Reshaping an antibody interface on a phage head closure protein

The surface this antibody Fv covers on the phage head closure protein from Variovorax takes in a helix, the face of several strands, the N-terminal segment and a loop rich in charged residues. All structures and binding effects described here come from computation, and none has been measured.

Target sequence: MRAGALRRRVTLQSRSTDRDAYGQQSNVWTDYMTEVPADVQSLTGRALEVAQSVYSEVSHLIVVRYSDLLSDPAKVATLRAVYVNGGTTRYFNIGAAINVDEFNREINLYASEGLNRG

Starting antibody: VH: QVQLVQSGAEVKKPGSSVKVSCKASGGSFSNHRISWVRQAPGQGLEWMGGILPLIEFPNYAQKFQGRVTITADESTSTAYMELSSLRSEDTAVYYCARYGSVKSSSSSDDSEGTMIWGQGTTVTVSS VL: QSALTQPASVSASPGQSITISCTGTSSDIGDDDGVSWYQQHPGKAPKLLIFDDSKRASGVSHRFSGSKSGNTASLTISGLQAEDEADYYCASGFYTVGYVFGTGTKVTVL

Predicted structure:
Amino acid sequence: MRAGALRRRVTLQSRSTDRDAYGQQSNVWTDYMTEVPADVQSLTGRALEVAQSVYSEVSHLIVVRYSDLLSDPAKVATLRAVYVNGGTTRYFNIGAAINVDEFNREINLYASEGLNRG
Amino acid sequence: QVQLVQSGAEVKKPGSSVKVSCKASGGSFSNHRISWVRQAPGQGLEWMGGILPLIEFPNYAQKFQGRVTITADESTSTAYMELSSLRSEDTAVYYCARYGSVKSSSSSDDSEGTMIWGQGTTVTVSS
Amino acid sequence: QSALTQPASVSASPGQSITISCTGTSSDIGDDDGVSWYQQHPGKAPKLLIFDDSKRASGVSHRFSGSKSGNTASLTISGLQAEDEADYYCASGFYTVGYVFGTGTKVTVL
Repeated sequence: MRAGALRRRVTLQSRSTDRDAYGQQSNVWTDYMTEVPADVQSLTGRALEVAQSVYSEVSHLIVVRYSDLLSDPAKVATLRAVYVNGGTTRYFNIGAAINVDEFNREINLYASEGLNRG
Repeated sequence: QVQLVQSGAEVKKPGSSVKVSCKASGGSFSNHRISWVRQAPGQGLEWMGGILPLIEFPNYAQKFQGRVTITADESTSTAYMELSSLRSEDTAVYYCARYGSVKSSSSSDDSEGTMIWGQGTTVTVSS
Repeated sequence: QSALTQPASVSASPGQSITISCTGTSSDIGDDDGVSWYQQHPGKAPKLLIFDDSKRASGVSHRFSGSKSGNTASLTISGLQAEDEADYYCASGFYTVGYVFGTGTKVTVL
């Protein structure tokens, strides 16, 4: 069997920067990029340990194609990824984004899987 | 200039293992994927797997899963490919390769659109 | 069957143009993955010509062009020269996720 490419689909969402009446960050997430081809990999063992130097809460590596919308690592680190798999919705907080090889072809998203809101 | 220098040719017996090294010099190492590609005599190119040294995260072609181990040592800027349970059909030239780095602070190098290959390592498996 | 399909050989006279096809599935060559093309002279390591379907690698002549339509990618060599006699490989995927080469095409300059 041939090693696959970006066979999964994720939606990248941004959180509103607005504050509520109490000065708290909004919990509204809106679509930033939809139906993004992706590869979603869990990190374990030594790869996980080393990846924690990039993002201490990391649990997954999400690989996506480069896009100008993802060119600013600071912006991308504020996004979350929503992945629907077999009727189950999984949420990933993005902590870091790295343009692999600086080649503008693929971006590594270092992400943590969250079970709670934001 | 960035170069990839591989270890020398090896002659191995069936059932043994081989470990080929690929040392990067003249450039950065950690955020550049290293791929391993082999080519049997008279045959095409075959991707074996690769590694992102920054997080030591390998991926393997399904054909080689369970027989190949790809590692990286950032302190020596060296990637390794080990293939076990060798058979005669593993006789090939083994290449390491990576895409060129983007020199974001230096615009005189065209490394964004280039690829760097090692010189190749011939492995002969014979009884 | 894990390899992308290319013709085994193509030949033409100097100055002519040739096109090499590379056929896969929608999961191999479709919209999701970029196609690369490599040139390999005898006894040498491959050289990247085209990446991301149609982007020319640094230092590669404009005589080389790439395109993709459906599940088929194409490399065109215009103004064929003697030094273009080589093996040519397509490839699809990403090195950190998964990557596959085509079967290879021997180009002969007559």

Residues are numbered sequentially along each chain, not by an antibody convention. Antibody residues carry the label VH or VL, and the others belong to the target.

At the start, CDR-H2 lies against the helix around Ala47 and Ala51, while CDR-H1 and CDR-H3 meet the loop at Asp101, Glu102 and Phe103. VL aspartates pair with Arg2, Arg9 and Arg65, and CDR-L3 reaches Leu6, Val63 and Glu106. Each design is built on the best one so far, called the parent, and compared with it.

Design 1. VL F94V/Y99N changes two aromatic residues in CDR-L3. VL Phe94 packs against Leu6, Arg105 and Glu106, while VL Tyr99 only grazes Ala3. The result is a predicted loss, and the parent stays. The model cannot place this variant with confidence, so its contacts are unknown. Valine may be too short to span the surface the phenyl ring covers, though either change could be responsible.

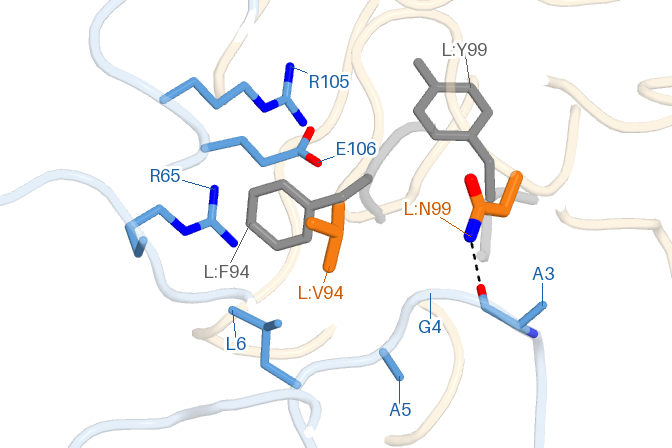
VL F94V/Y99N near Ala3, Leu6, Arg105 and Glu106, with old side chains in gray, new ones in orange and target residues in blue. Each close-up shows one of several predicted models, with close polar atoms joined by dashes; a bond that most other predictions lack is treated as absent in the text.

Design 2. VH I55L/G100Y alters an isoleucine resting on Val50, Ala51 and Tyr110, and a CDR-H3 glycine in light contact with Asp101 and Phe103. The pair is predicted to weaken binding and is dropped. No reliable pose emerges. Leucine keeps the hydrophobicity of isoleucine but branches differently, and tyrosine needs far more room than glycine, so either could spoil the fit.

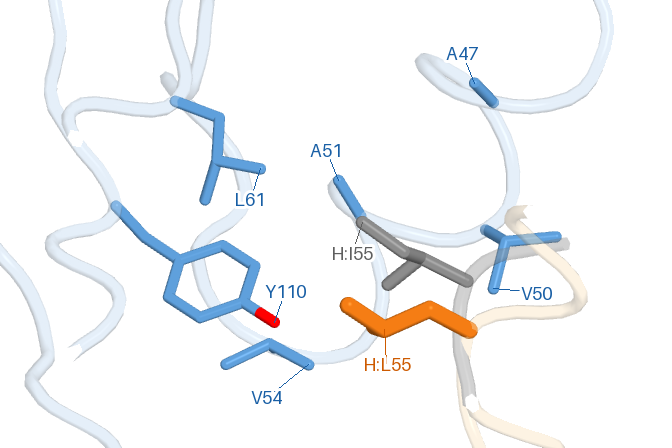
VH I55L beside Val50, Ala51 and Tyr110.

Design 3. In VH R33N/VL G93Y, the outgoing arginine forms salt bridges with Asp101 and Glu106 and a backbone hydrogen bond to Asp101. The glycine's backbone hydrogen-bonds to Arg105. This design comes out behind in the prediction and is set aside. With its placement uncertain, the contacts offer no explanation. A tyrosine could crowd the spot where glycine approaches Arg105, but the two changes cannot be judged separately here.

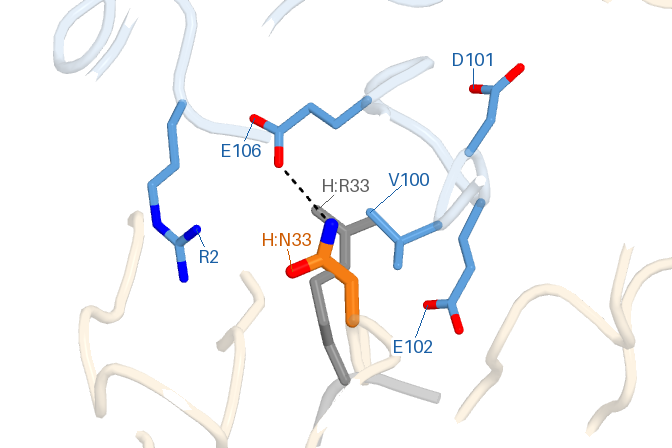
VH R33N with Val100, Asp101 and Glu106.

Design 4. VH I55W/VL F94N revisits the isoleucine on Val50, Ala51 and Tyr110 and the phenylalanine on Leu6, Arg105 and Glu106. Binding is predicted to weaken, so the parent is retained. There is no dependable model of the complex. Tryptophan may be too bulky against the helix, and asparagine offers little of a phenyl ring's nonpolar surface.

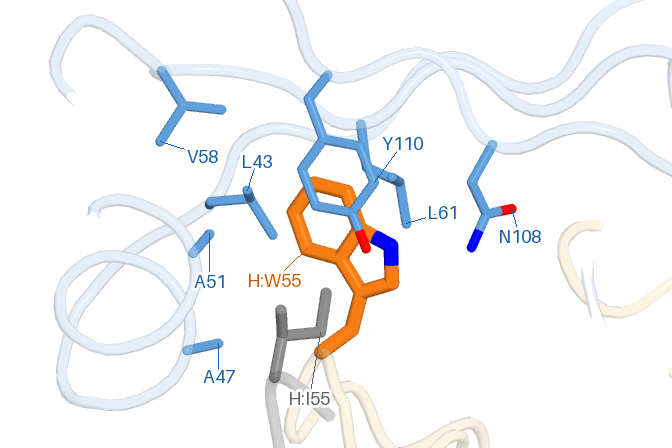
VH I55W overlaid on the parent's pose, near Ala47, Ala51 and Tyr110.

Design 5. VL D33S/F94H replaces an aspartate that brushes Arg2, Ala5, Leu6 and Arg65, along with the same well-packed phenylalanine. The prediction is a loss, and neither change is kept. The binding position is again unresolved. Serine removes a negative charge near two arginines, and histidine is a smaller, more polar ring. Every replacement of VL Phe94 has lost ground, which suggests that it matters, although each came with a second change.

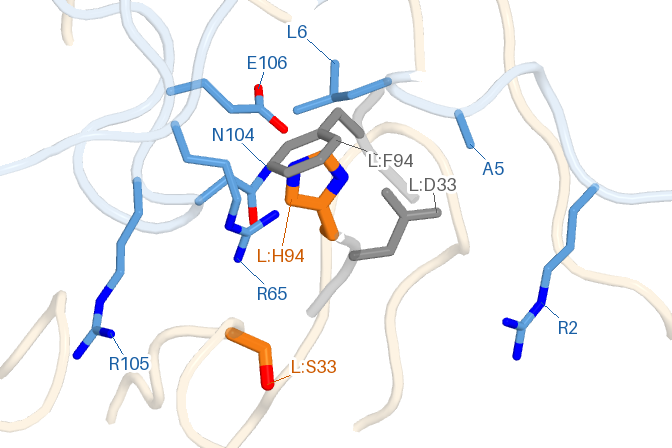
VL D33S/F94H among Arg2, Leu6, Arg65 and Arg105.

Design 6. VL G93D/V100F changes the glycine whose backbone bonds to Arg105 and a valine with no consistent target contact. It falls behind the parent in the prediction and is discarded. No trustworthy pose shows whether the aspartate reaches Arg105. As with tyrosine at VL 93, a side chain may not fit where glycine sits, or the new phenylalanine may disturb the antibody's own packing.

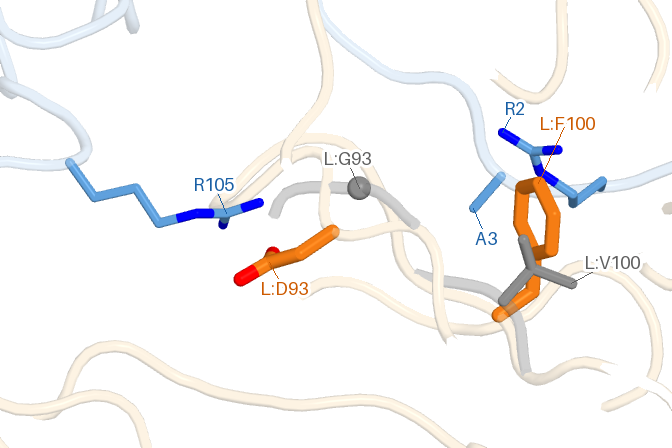
VL G93D/V100F overlaid on the parent's pose, with Arg2, Ala3 and Arg105.

Design 7. VH Y99R/V102P acts on CDR-H3, where the tyrosine packs against Asp101 and Phe103 and the valine against Glu102. A predicted loss leaves the parent in place. The variant finds no convincing position on the target. Arginine might complement the nearby acids, but it gives up an aromatic ring beside Phe103, and proline restricts the shapes the loop can take.

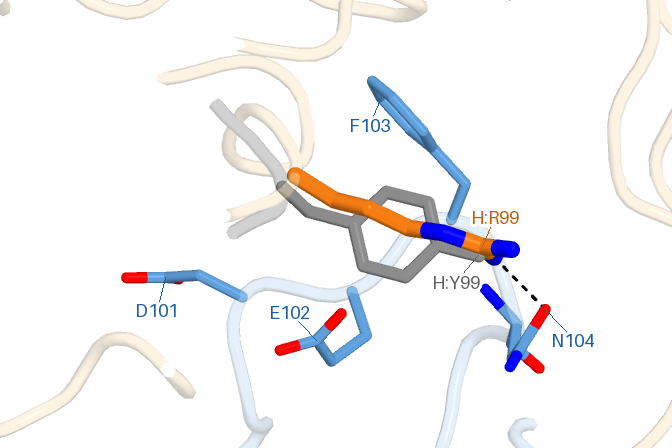
VH Y99R near Asp101, Glu102 and Phe103.

Design 8. VH R33N/VL Y95S replaces the arginine that bridges to Asp101 and Glu106, together with a tyrosine that only skims Glu106. The outcome is a large predicted gain, and this design becomes the parent. VH Asn33 keeps the backbone hydrogen bond to Asp101 without the salt bridges, and VL Ser95 lightly touches Arg105 and Glu106. VH His32 gains a hydrogen bond to Asp101 and VL Leu48 packs on Phe103, while the backbone bonds from VL Asp32 to Arg65 and VL Gly34 to Arg105 disappear. Two smaller side chains may let the target loop settle more comfortably. Since VH R33N also appears in design 3, its effect is hard to separate from its partner's, but the salt bridges seem dispensable here.

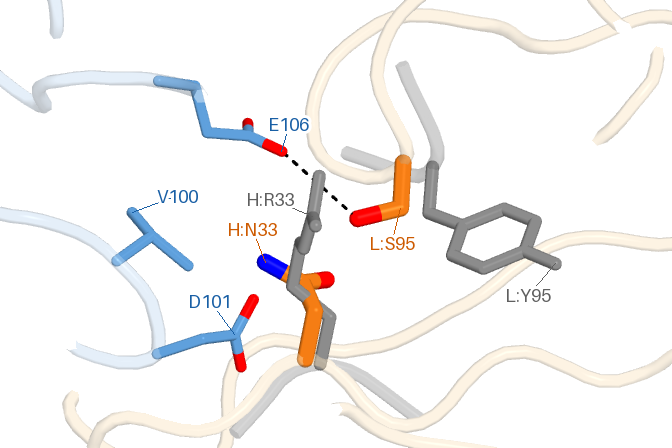
VH R33N/VL Y95S with Val100, Asp101 and Glu106.

Design 9. VH S30R/VL D32Y changes a serine with no lasting contact and an aspartate that pairs with Arg9 and packs on Pro37. The design comes out far behind in the prediction and is not kept. VH Arg30 merely brushes Ser53. VL Tyr32 packs on Arg9 and Pro37 and makes a backbone hydrogen bond to Arg65, but the salt bridge is gone. Although contacts form with Val100 and Glu106, VH Asn31 and VH His32 lose their hydrogen bonds to Asn99 and Asp101. The added contacts apparently cannot make up for these polar links.

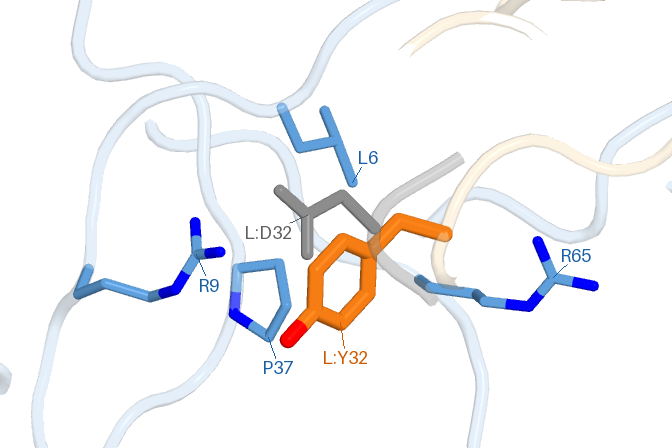
VL D32Y beside Arg9, Pro37 and Arg65.

Design 10. VL S27D/D28G alters two CDR-L1 residues that sit lightly against Ala3 and Gly4 in the parent. It is predicted to weaken binding sharply and is rejected. No confident placement results, and such sparse original contacts do not explain the size of the loss. Moving the charge and adding a flexible glycine may unsettle CDR-L1 near the target's N-terminus.

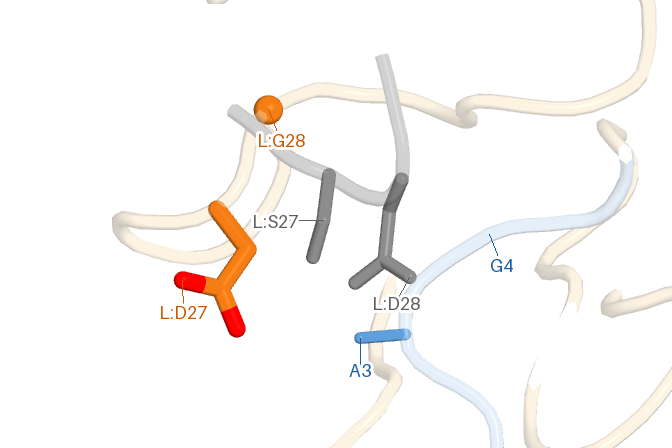
VL S27D/D28G overlaid on the parent's pose, next to Ala3 and Gly4.

Design 11. VH L52T/Y99M replaces a leucine at the edge of Val100, Asn108 and Tyr110, and the tyrosine that now packs on Asp101, Phe103 and Arg105. The predicted loss is large, so the parent stands. VH Thr52 grazes only Asn108 and Tyr110, and VH Met99 packs on Asp101 alone. CDR-L3 gains backbone hydrogen bonds to Glu106, but VH Asn31 loses its bond to Asn99 and VH Glu56 its packing on Arg46. Together with design 7, this suggests that VH 99 benefits from a broad ring, though neither design tests that alone.

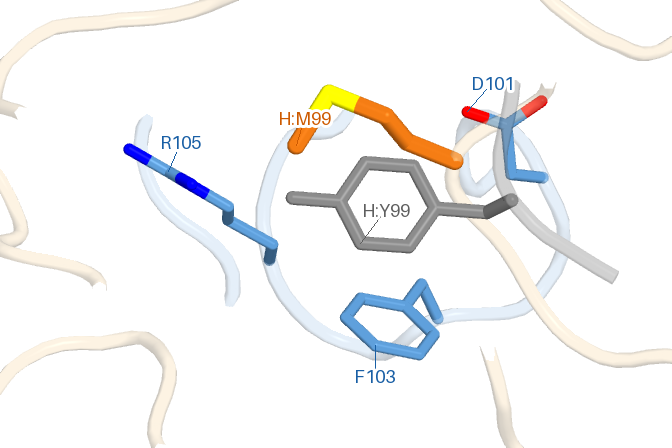
VH Y99M with Asp101, Phe103 and Arg105.

Design 12. VH F57L/VL G34I changes a phenylalanine lying on Gln41, Leu43 and Leu61, and a glycine in faint contact with Arg65 and Arg105. The pair is predicted to strengthen binding and forms the new parent. VH Leu57 packs on Leu43 and Ala47, and VL Ile34 packs on Arg65. VL Phe94 gains a backbone-to-backbone hydrogen bond with Gly4 but stops packing on Arg105, and VL Asp31 loses a backbone bond to Arg65. Leucine may suit the aliphatic patch at the foot of the helix, while isoleucine can lie along the nonpolar stem of an arginine. The share due to each is unknown.

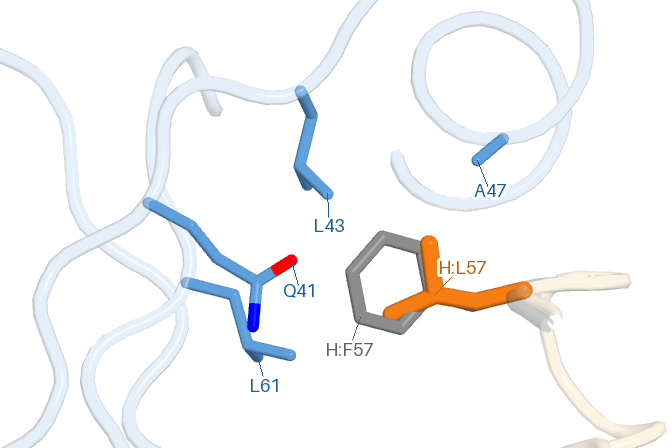
VH F57L among Gln41, Leu43, Ala47 and Leu61.

Design 13. VL V97R/G98D puts charges in place of a valine packed on Gly4, Asp39 and Val63 and a glycine just touching Ala3 and Gly4. A large predicted loss follows, and the parent is unchanged. The model settles on no clear pose. Arginine could in principle pair with Asp39, but this partly nonpolar site may have little room for a long, charged side chain.

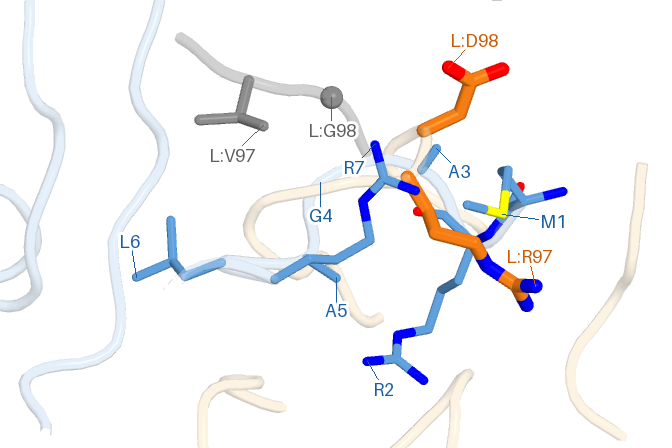
VL V97R/G98D overlaid on the parent's pose, near Arg2, Ala3 and Gly4.

Design 14. VH T114S/VL V97R replaces the same valine on Gly4, Asp39 and Val63, this time with a change to a threonine that hardly contacts Phi103's ring, at Phe103. It lands far behind in the prediction and is dropped. Its pose is also uncertain. Because threonine to serine is a mild change at a marginal contact, the arginine is the likelier cause.

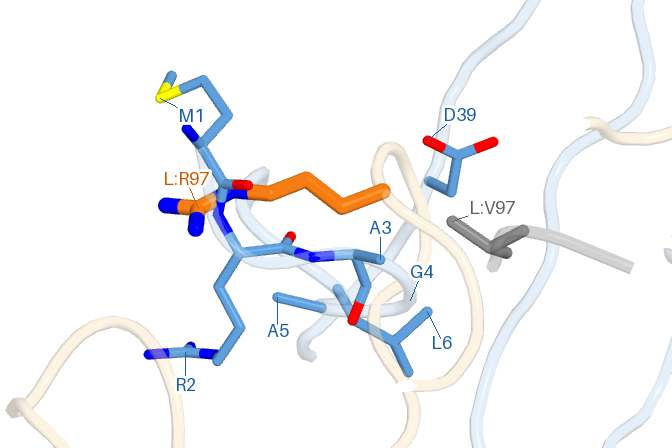
VL V97R overlaid on the parent's pose, near Gly4, Leu6 and Asp39.

Design 15. VH N33Y/VL V97R changes the asparagine whose backbone bonds to Asp101, as well as the valine against Gly4, Asp39 and Val63. Binding is predicted to weaken greatly, and the parent is kept. No secure pose is found. VL V97R accompanies a large loss with three different partners, which points to the arginine and leaves the effect of VH Tyr33 unresolved.

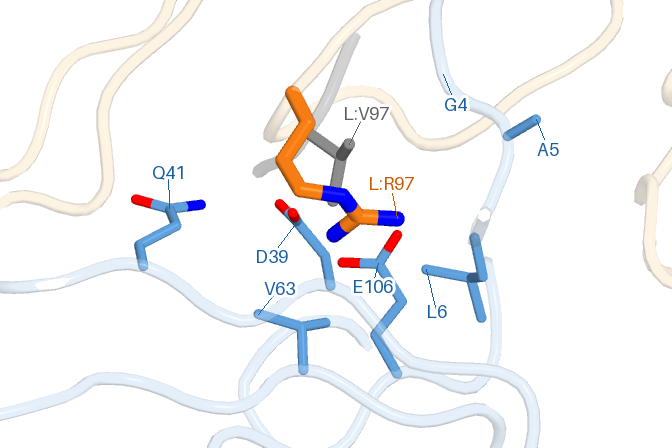
VL V97R with Gly4, Asp39 and Val63.

The best design overall is design 12, which carries VH R33N/F57L and VL G34I/Y95S. It comes out far ahead of the starting antibody in the prediction, and its interface is modelled with moderate confidence.

Final antibody: VH: QVQLVQSGAEVKKPGSSVKVSCKASGGSFSNHNISWVRQAPGQGLEWMGGILPLIELPNYAQKFQGRVTITADESTSTAYMELSSLRSEDTAVYYCARYGSVKSSSSSDDSEGTMIWGQGTTVTVSS VL: QSALTQPASVSASPGQSITISCTGTSSDIGDDDIVSWYQQHPGKAPKLLIFDDSKRASGVSHRFSGSKSGNTASLTISGLQAEDEADYYCASGFSTVGYVFGTGTKVTVL

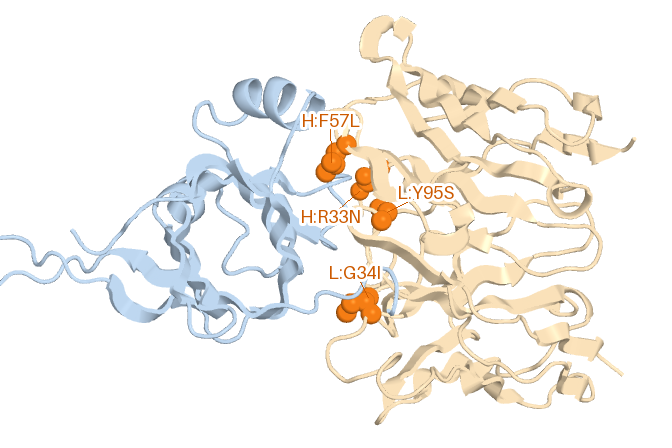
The whole final complex, with the target in pale blue, the antibody in pale orange and side chains that differ from the start as orange spheres.

On the target loop, the predictions favor hydrogen bonds from VH Asn31 and VH Asn33 to Asp101, with the ring of VH Tyr99 against Phe103 and Arg105. Small polar residues at VH 33 and VL 95 do well as a pair. The helix and its surroundings suit medium-sized aliphatic side chains, with VH Ile55 on Ala51 and Tyr110 and VH Leu57 on Leu43 and Ala47.

The target's arginines are mostly met by acids: VH Glu56 at Arg46, VL Asp32 at Arg9, VL Asp33 at Arg2 and VL Asp52 at Arg105. Arg65 instead takes nonpolar packing from VL Ile34 and VL Phe94, the latter also covering Leu6. The site by Val63 is served by the compact VL Val97.

The predictions argue most consistently against arginine at VL 97. With less certainty, since all changes came in pairs, they also disfavor giving up the aromatic residues at VL 94 and VH 99, replacing VH Ile55 or VL Gly93, and removing or shifting the aspartates of CDR-L1.